# Side-chain swaps in a nanobody designed against 5-hydroxyisourate hydrolase

The starting design was a nanobody (VHH) modelled against strands and loops of 5-hydroxyisourate hydrolase, which it met with all three CDRs and part of its framework.

Target sequence: MSQITSHVLDLSVGRPAAGVPLSLFKLDEIDQSKVTETIGRGVTNEDGRATDLVETNIVLKKGSYKLHFNLSSYFKGRGIKIFFPSADIIFVIEGTGEHYHIPLLLSPFGYSTYRGS

Starting nanobody: QVQLQESGGGLVQPGGSLRLSCAASGDSSRTLFSGWYRQAPGHQRELVAVKILDSRIFYTESVKGRFTISRDNARKMVYLQMNSLKPEDTAVYYCNALYKLSPSGNGDGHFYWGQGTQVTVSS

Backbone model:
């Protein structure tokens, strides 16, 4: 039901990453370093998915958004030395109500993202 | 829907070489991630080499400079060239892949695992 979804995958073990906290923010269109609104929060489920970031029946306005992943919470719970405490993915929404899927691929050496929808 | 099958394992002397292959069959459209993992007796499965969608390649430190991961998208094959093999490389080697099953962008990738191929390095 959420217009914005994510899927966190831990490539070091080749499995979904459960328990990763996420936050979705709306950014200022002139200064994208500034957050103008907190849209929603979530935590990845046992399948590594975040499906509840945006309230049901909300259609997000056109503009720039940031998806923030709290990786230190995930790595600390697994006893892994933290180098990337978080990841921020900035993306643009056209405001037509279409769905956007933004996954995060974690590895011991870094992270990668792509547009899944 | 996708099946992965490893081949190319075997018994080899220290200093030797092997090339592992991982063939994908079934309905796969785009590879997002390819990886090789290994598991020695009494140990947990460990990452060996990965290739991530933007051509980023990583090797675990113990194999860096000796192993090379590569992919042939047309043939749906992933390879692991293993040179200068050492007894500590002895393990069952597994391939792992993440595929996008739908070109429309609706698809979450699914991890697929092969069944493994034994590599034994001994004099």
């Amino acid at each position: 039901m959420s217009q914005i979804t994510s899927h966190v995958l831990d490539l070091s073990v080749g499995r979904p990453a459960a328990g990763v906290p996420l936050s979705l923010f709306k950014l200022d269109e002139i200064d994208q370093s500034k957050v103008t609104e907190t849209i929603g929060r979530g935590v990845t489920n046992e399948d590594g998915r975040a499906t509840d970031l945006v309230e049901t029946n909300i259609v997000l306005k056109k503009g720039s958004y940031k998806l923030h992943f709290n990786l230190s919470s995930y790595f600390k719970g697994r006893g892994i030395k933290i180098f990337f405490p978080s990841a921020d993915i900035i993306f643009v929404i056209e405001g037509t109500g279409e769905h956007y899927h933004i996954p995060l691929l974690l590895s011991p050496f870094g992270y990668s993202t792509y547009r899944g929808s | 829907q996708v099946q992965l099958q490893e081949s190319g394992g075997g018994l080899v002397q220290p200093g030797g070489s092997l090339r592992l292959s991982c063939a994908a069959s079934g309905d796969s459209s785009r590879t997002l991630f390819s990886g090789w993992y290994r598991q020695a007796p009494g140990h947990q499965r460990e990452l060996v080499a990965v290739k991530i969608l933007d051509s980023r390649i990583f090797y675990t430190e113990s194999v860096k400079g000796r192993f090379t991961i590569s992919r042939d998208n047309a043939r749906k094959m992933v390879y692991l060239q293993m040179n200068s093999l050492k007894p500590e490389d002895t393990a069952v080697y597994y391939c792992n892949a993440l595929y996008k099953l739908s070109p429309s962008g609706n698809g979450d990738g699914h991890f697929y695992w092969g069944q493994g191929t034994q590599v034994t390095v001994s004099s």

With each chain numbered sequentially, binder Phe33, Ile52, Leu98 and Phe111 gathered around target Leu9 and Leu11, and framework Tyr37 hydrogen-bonded to the Leu11 backbone. Binder Leu32 lay against target Tyr114, binder Phe58 met target Phe109, and binder Asp108 formed a salt bridge with target Arg49. Every structure and outcome here was computed, and none was measured in a laboratory. Each variant was made from, and compared with, the best design so far, called the template.

(1) Swapping Gly107 to Glu in CDR3 left computed binding about level. The glycine had grazed target Gly116, whereas the glutamate formed a salt bridge with target Arg49. An exposed charge pair may only repay the cost of shedding water, and the swap was not kept.

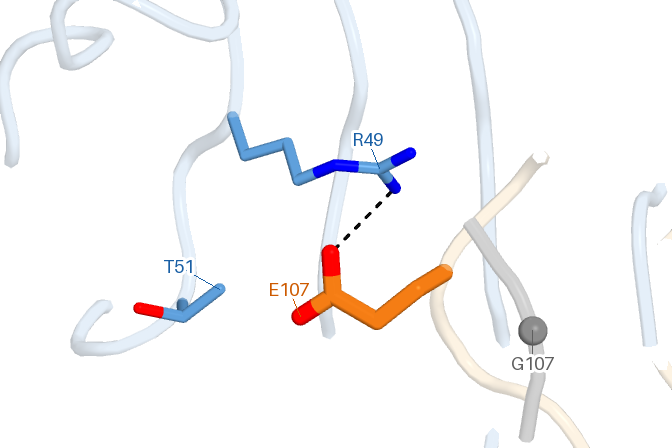
Gly107 to Glu near target Arg49 and Thr51, with the old binder overlaid on the new pose (old side chain gray, new orange, target residues blue). In every panel, a dashed line is a polar contact in that particular model; some don't hold up in repeat predictions, and the text doesn't count them.

(2) Changing Phe58 to Ala in CDR2 gave a better predicted binder, which became the template. Both residues rested against target Phe109, so the contact did not require a second aromatic ring. The smaller side chain may have let the surfaces settle together more easily.

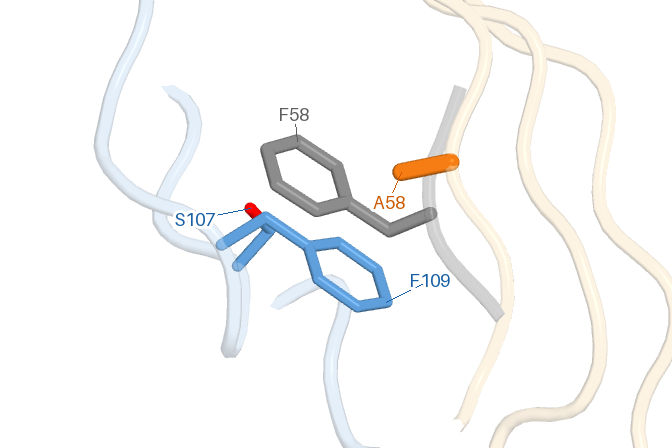
Phe58 to Ala beside target Ser107 and Phe109.

(3) With His110 to Tyr in CDR3, computed binding hardly moved, and the template stood. Either ring only brushed target Arg49, suggesting a peripheral position. Framework Trp113 lost its hydrogen bond to the backbone of target Gly14 at no evident cost.

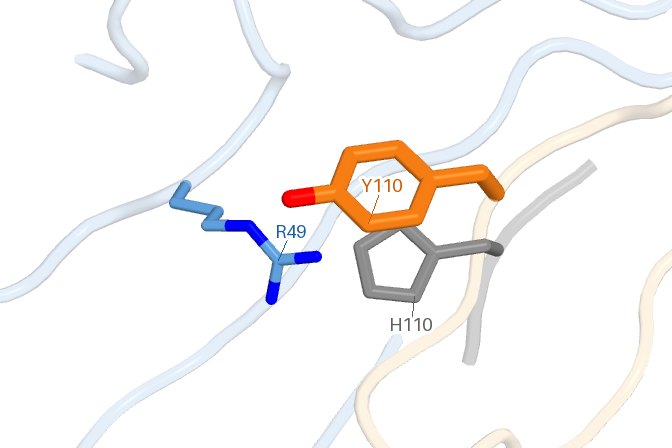
His110 to Tyr beside target Arg49.

(4) Leu32 to Ile in CDR1 made a comparable predicted binder and was not adopted. Both isomers leaned on target Tyr114, which apparently accepted either branching pattern. The bond from binder Trp113 to target Gly14 again disappeared.

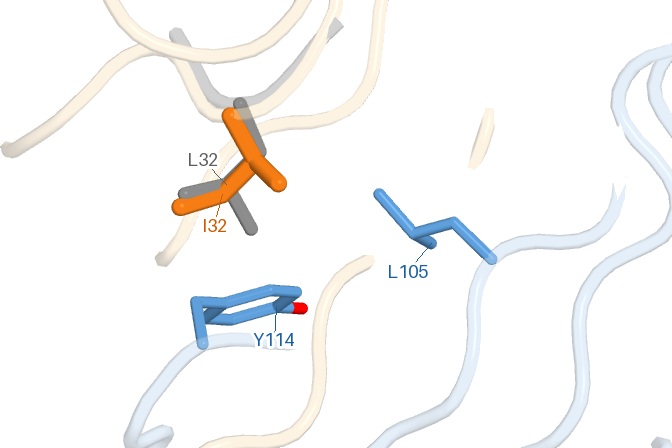
Leu32 to Ile near target Leu105 and Tyr114.

(5) Arg56 to Gln and Ala58 to Asn in CDR2 were combined with Asn96 to Ala and Gly109 to Lys in CDR3, and computed binding went up. Gln56 hydrogen-bonded to target Ser112, which the arginine had only skimmed. Lys109 lay along target His7 and Leu9 and bonded to His101, where glycine had offered little contact. Asn58 stayed against target Phe109, and Ala96 gave up a faint contact with target Gly14. Elsewhere, binder Leu53 gained target Leu105, while binder Leu47 left target Phe109. Better filling and new hydrogen bonds plausibly helped, but no swap could be credited alone. All four entered the template.

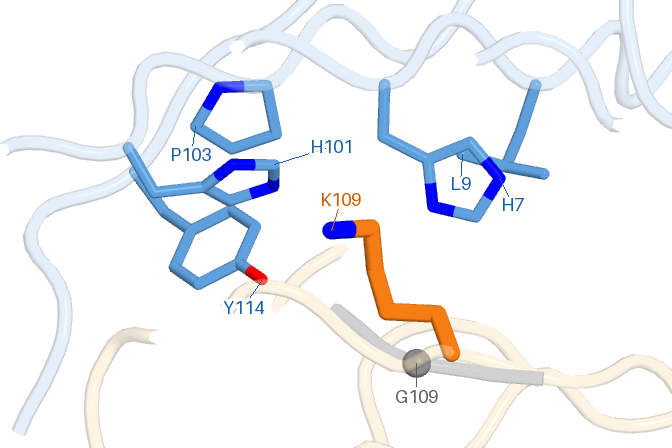
Gly109 to Lys among target His7, Leu9, His101, Pro103 and Tyr114.

(6) A variant spanning the three CDRs, with Phe33 to Tyr, Ile52 to Tyr, Asn58 to Tyr and Gly105 to Thr, was a far poorer predicted binder. In the template, Phe33 and Ile52 had covered target Leu11, Asn58 had met target Phe109, and Gly105 had grazed target His99 and His101. The variant could not be placed reliably, so crowding around Leu11 remained only a possible cause.

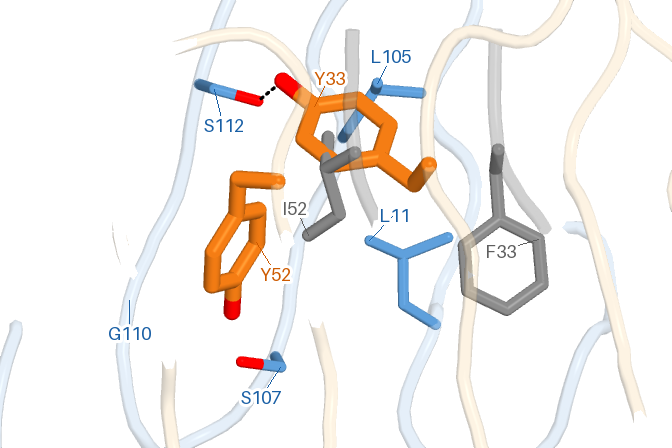
Ile52 to Tyr and Phe33 to Tyr near target Leu11, Leu105, Ser107 and Ser112.

(7) When Gly107 to Glu was made on the current template, computed binding went down sharply. Here the glycine backbone had hydrogen-bonded to target His7 and Arg49, whereas glutamate merely brushed Arg49 and His101. Binder Lys109 also came away from target His7 and Leu9. The loop had probably come to depend on glycine's small size or flexibility, which would explain why the same swap was harmless in variant 1.

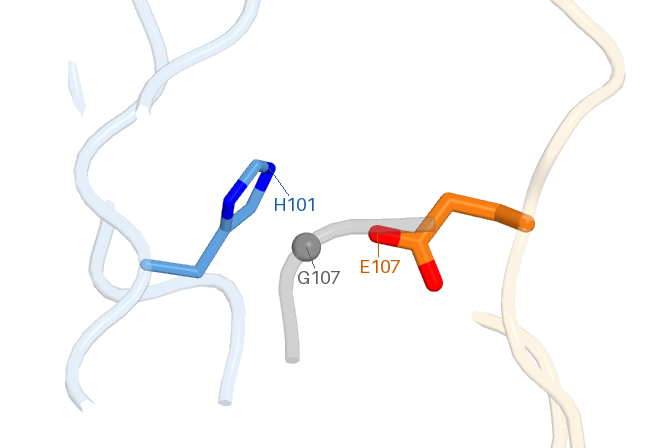
Gly107 to Glu near target His101, with the old binder overlaid on the new pose.

(8) Ser102 to Arg in CDR3 left computed binding essentially unchanged and was not kept. Neither side chain engaged the target consistently, so the added charge had no lasting partner there. Binder Leu53 lost contact with target Leu105, suggesting that this loss alone was tolerable.

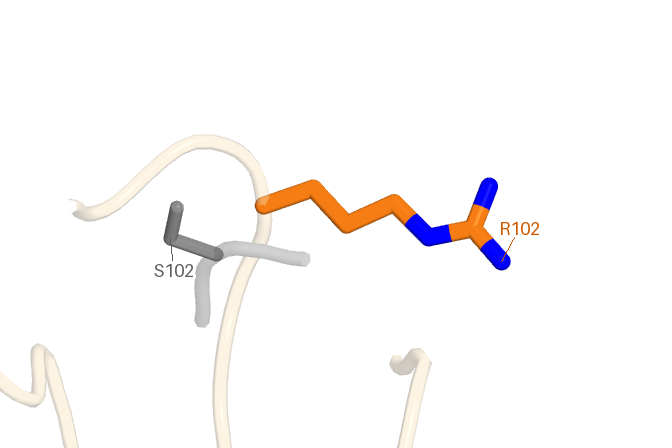
Ser102 to Arg, with no target residue near enough to draw.

(9) Leu32 to Met, Leu53 to Val, Lys100 to Leu and Gly107 to Ser together produced a much poorer predicted binder. Met32 still reached target Tyr114, but the shorter Val53 in CDR2 let go of target Leu105 and Tyr114. In CDR3, Ser107 lacked the glycine's backbone bonds, and Leu100 lost a slight contact with target Ser117. The nanobody shifted, bringing its Ser102 and Pro103 to target Arg49. Removal of the glycine was a plausible contributor, given variant 7, although the swaps were not separated.

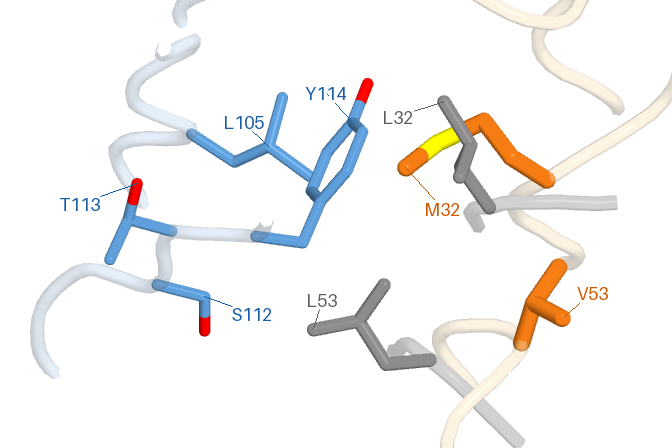
Leu32 to Met and Leu53 to Val near target Leu105, Ser112, Thr113 and Tyr114.

(10) After Tyr59 to Phe in CDR2, computed binding went down. Tyrosine had made only glancing contact with target Phe109, and without the hydroxyl the residue made no persistent contact. So small a difference did not readily explain the decline.

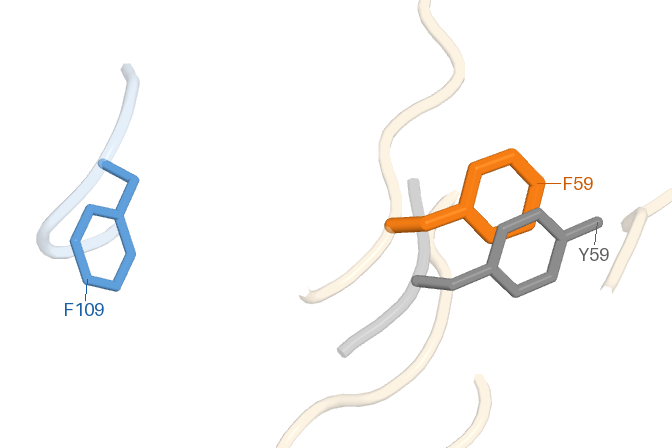
Tyr59 to Phe beside target Phe109.

(11) Phe33 to Tyr in CDR1, made alone, sent computed binding far down. The ring still sat against target Leu11, but binder Leu53 left target Leu105 and binder Asp108 lost its salt bridge with target Arg49. A hydroxyl is costly to bury beside a hydrophobic residue, and it may have disturbed the surrounding fit.

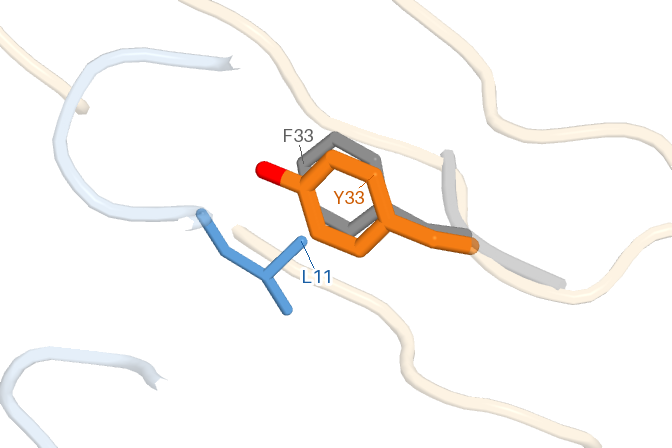
Phe33 to Tyr beside target Leu11.

(12) Asn58 to Asp in CDR2 yielded about as good a predicted binder, and the template retained asparagine. The similarly shaped side chains both touched target Phe109. Taken with variant 2, this suggested that size mattered more than charge here.

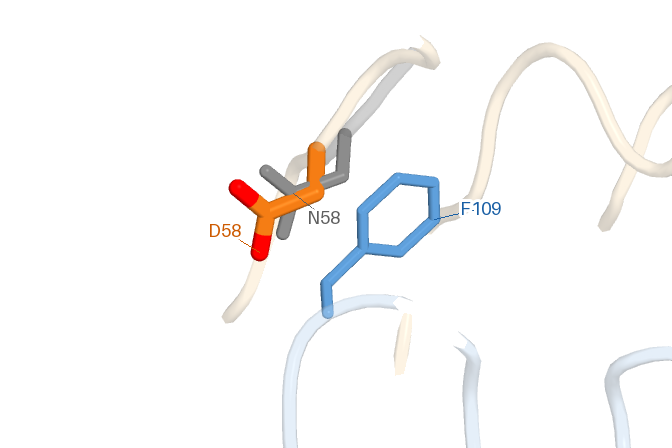
Asn58 to Asp beside target Phe109.

(13) With Lys109 to Trp in CDR3, the variant was a far poorer predicted binder. Tryptophan lay against and hydrogen-bonded to target Tyr114 but abandoned the lysine's contacts with His7, Leu9 and His101. Binder Phe111 also lost target Leu9 and Arg15. The broad, rigid ring probably could not fit where a slender chain had reached.

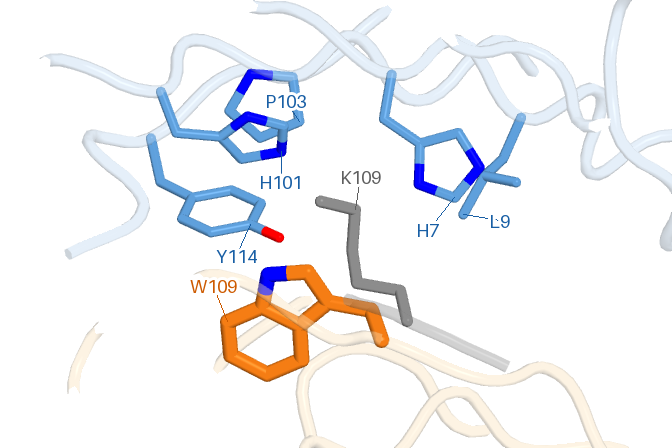
Lys109 to Trp among target His7, Leu9, His101, Pro103 and Tyr114.

(14) Swapping Leu98 to Trp in CDR3 brought computed binding down steeply. Leucine had nestled against target Leu9, whereas the variant had no dependable modelled position. The likely inference was that this hydrophobic patch had no room for an indole ring.

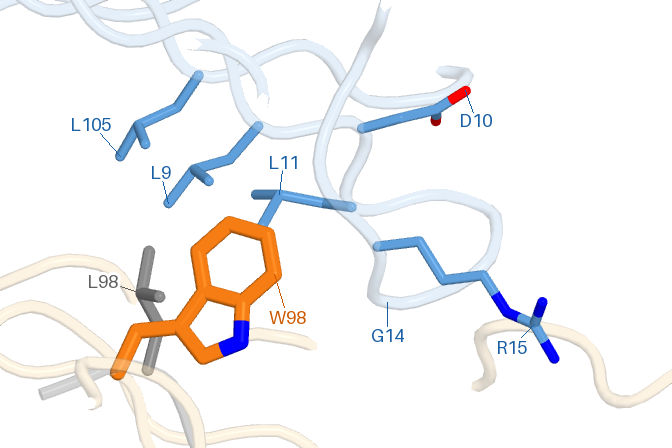
Leu98 to Trp near target Leu9, Asp10, Leu11, Gly14, Arg15 and Leu105.

(15) Ile52 to Pro in CDR2 gave a much poorer predicted binder. Isoleucine had helped cover target Leu11, and no trustworthy arrangement emerged with proline. Proline restricts the backbone and lacks an amide hydrogen, so it may have distorted CDR2 as well as reducing that cover.

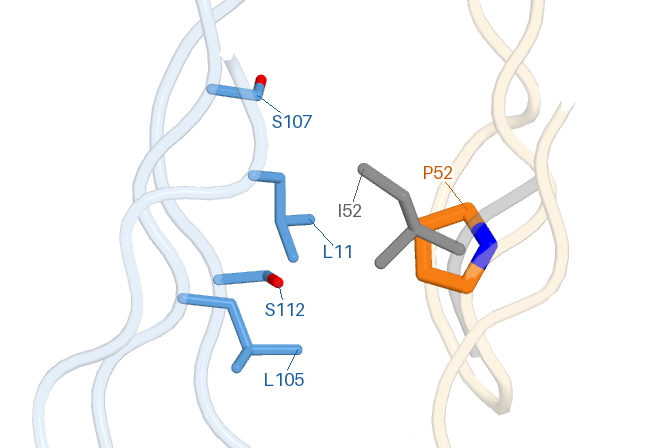
Ile52 to Pro near target Leu11, Leu105, Ser107 and Ser112.

(16) On combining Phe33 to Tyr, Leu53 to Glu, Asn106 to Asp and Gly107 to Thr, computed binding dropped greatly. The complex was too uncertain for new contacts to be read. Acids replaced a leucine that had met target Leu105 and Tyr114 and an asparagine that had grazed target His101, and the backbone-bonded glycine was removed. Any of these could have contributed, although Phe33 to Tyr had caused a large fall by itself.

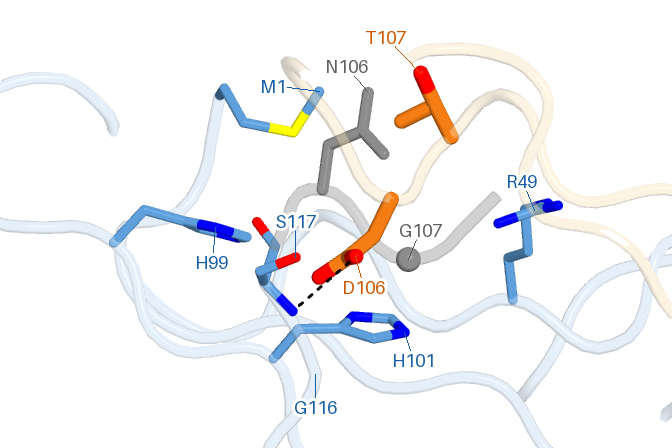
Asn106 to Asp and Gly107 to Thr near target Arg49, His99, His101, Gly116 and Ser117.

(17) Ile52 to Val in CDR2 held computed binding roughly steady and was not carried forward. Firm contact with target Leu11 gave way to light contact with Leu11, Leu105 and Ser112. Binder Asn106 gained a backbone hydrogen bond with target Arg49, while binder Trp113 eased off target Gly14. Unlike proline, valine preserves the β-branched character of isoleucine, which may have been enough.

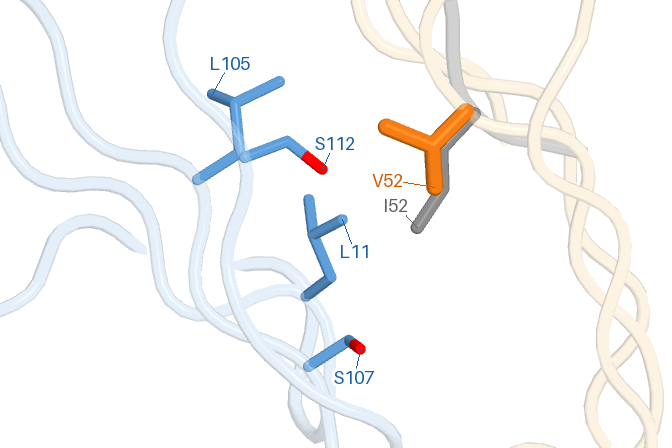
Ile52 to Val near target Leu11, Leu105, Ser107 and Ser112.

(18) Lys109 to Glu in CDR3 gave a better predicted binder and became the template. Glutamate kept the contacts with target His7, Leu9 and His101, added hydrogen bonds to His7 and Tyr114, and rested against that tyrosine. Binder Asn106 settled against target His99, although the salt bridge from binder Asp108 to target Arg49 was lost. Since both charges were accommodated, the site seemed to favor a slender chain, with a carboxylate better suited to the histidine and tyrosine donors.

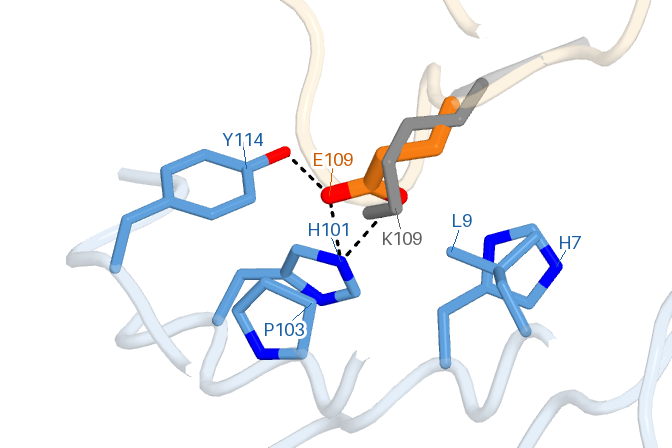
Lys109 to Glu among target His7, Leu9, His101, Pro103 and Tyr114.

Variant 18 was the best design overall, differing from the start by Arg56 to Gln, Phe58 to Asn, Asn96 to Ala and Gly109 to Glu. It was a far better predicted binder than the starting nanobody, with an interface modelled at moderate confidence.

Final nanobody: QVQLQESGGGLVQPGGSLRLSCAASGDSSRTLFSGWYRQAPGHQRELVAVKILDSQINYTESVKGRFTISRDNARKMVYLQMNSLKPEDTAVYYCAALYKLSPSGNGDEHFYWGQGTQVTVSS

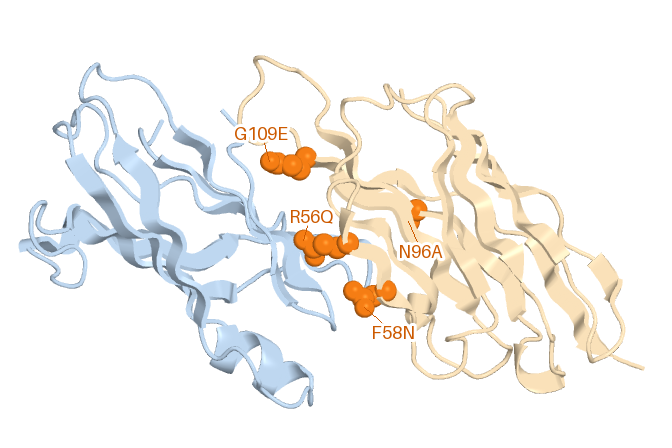
The final complex, with the target pale blue, the binder pale orange and side chains that differ from the start as orange spheres.

The predictions favored a closely fitted hydrophobic center over target Leu9 and Leu11, built from binder Phe33, Leu98, Phe111 and Ile or Val at 52. Around it, framework Tyr37 and Trp113 bonded to the target backbone, and aliphatic residues at 32 and 53 met target Tyr114. In CDR3, they favored Glu109 reaching target His7, His101 and Tyr114, with glycine retained at 107 once its backbone was engaged. In CDR2, they favored a small residue at 58 and tyrosine at 59, while Gln56, bonded to target Ser112, was supported only as part of a group. They disfavored tryptophan at 98 or 109, proline at 52 and an added hydroxyl at 33, and gave no reward for a new salt bridge to target Arg49 by itself.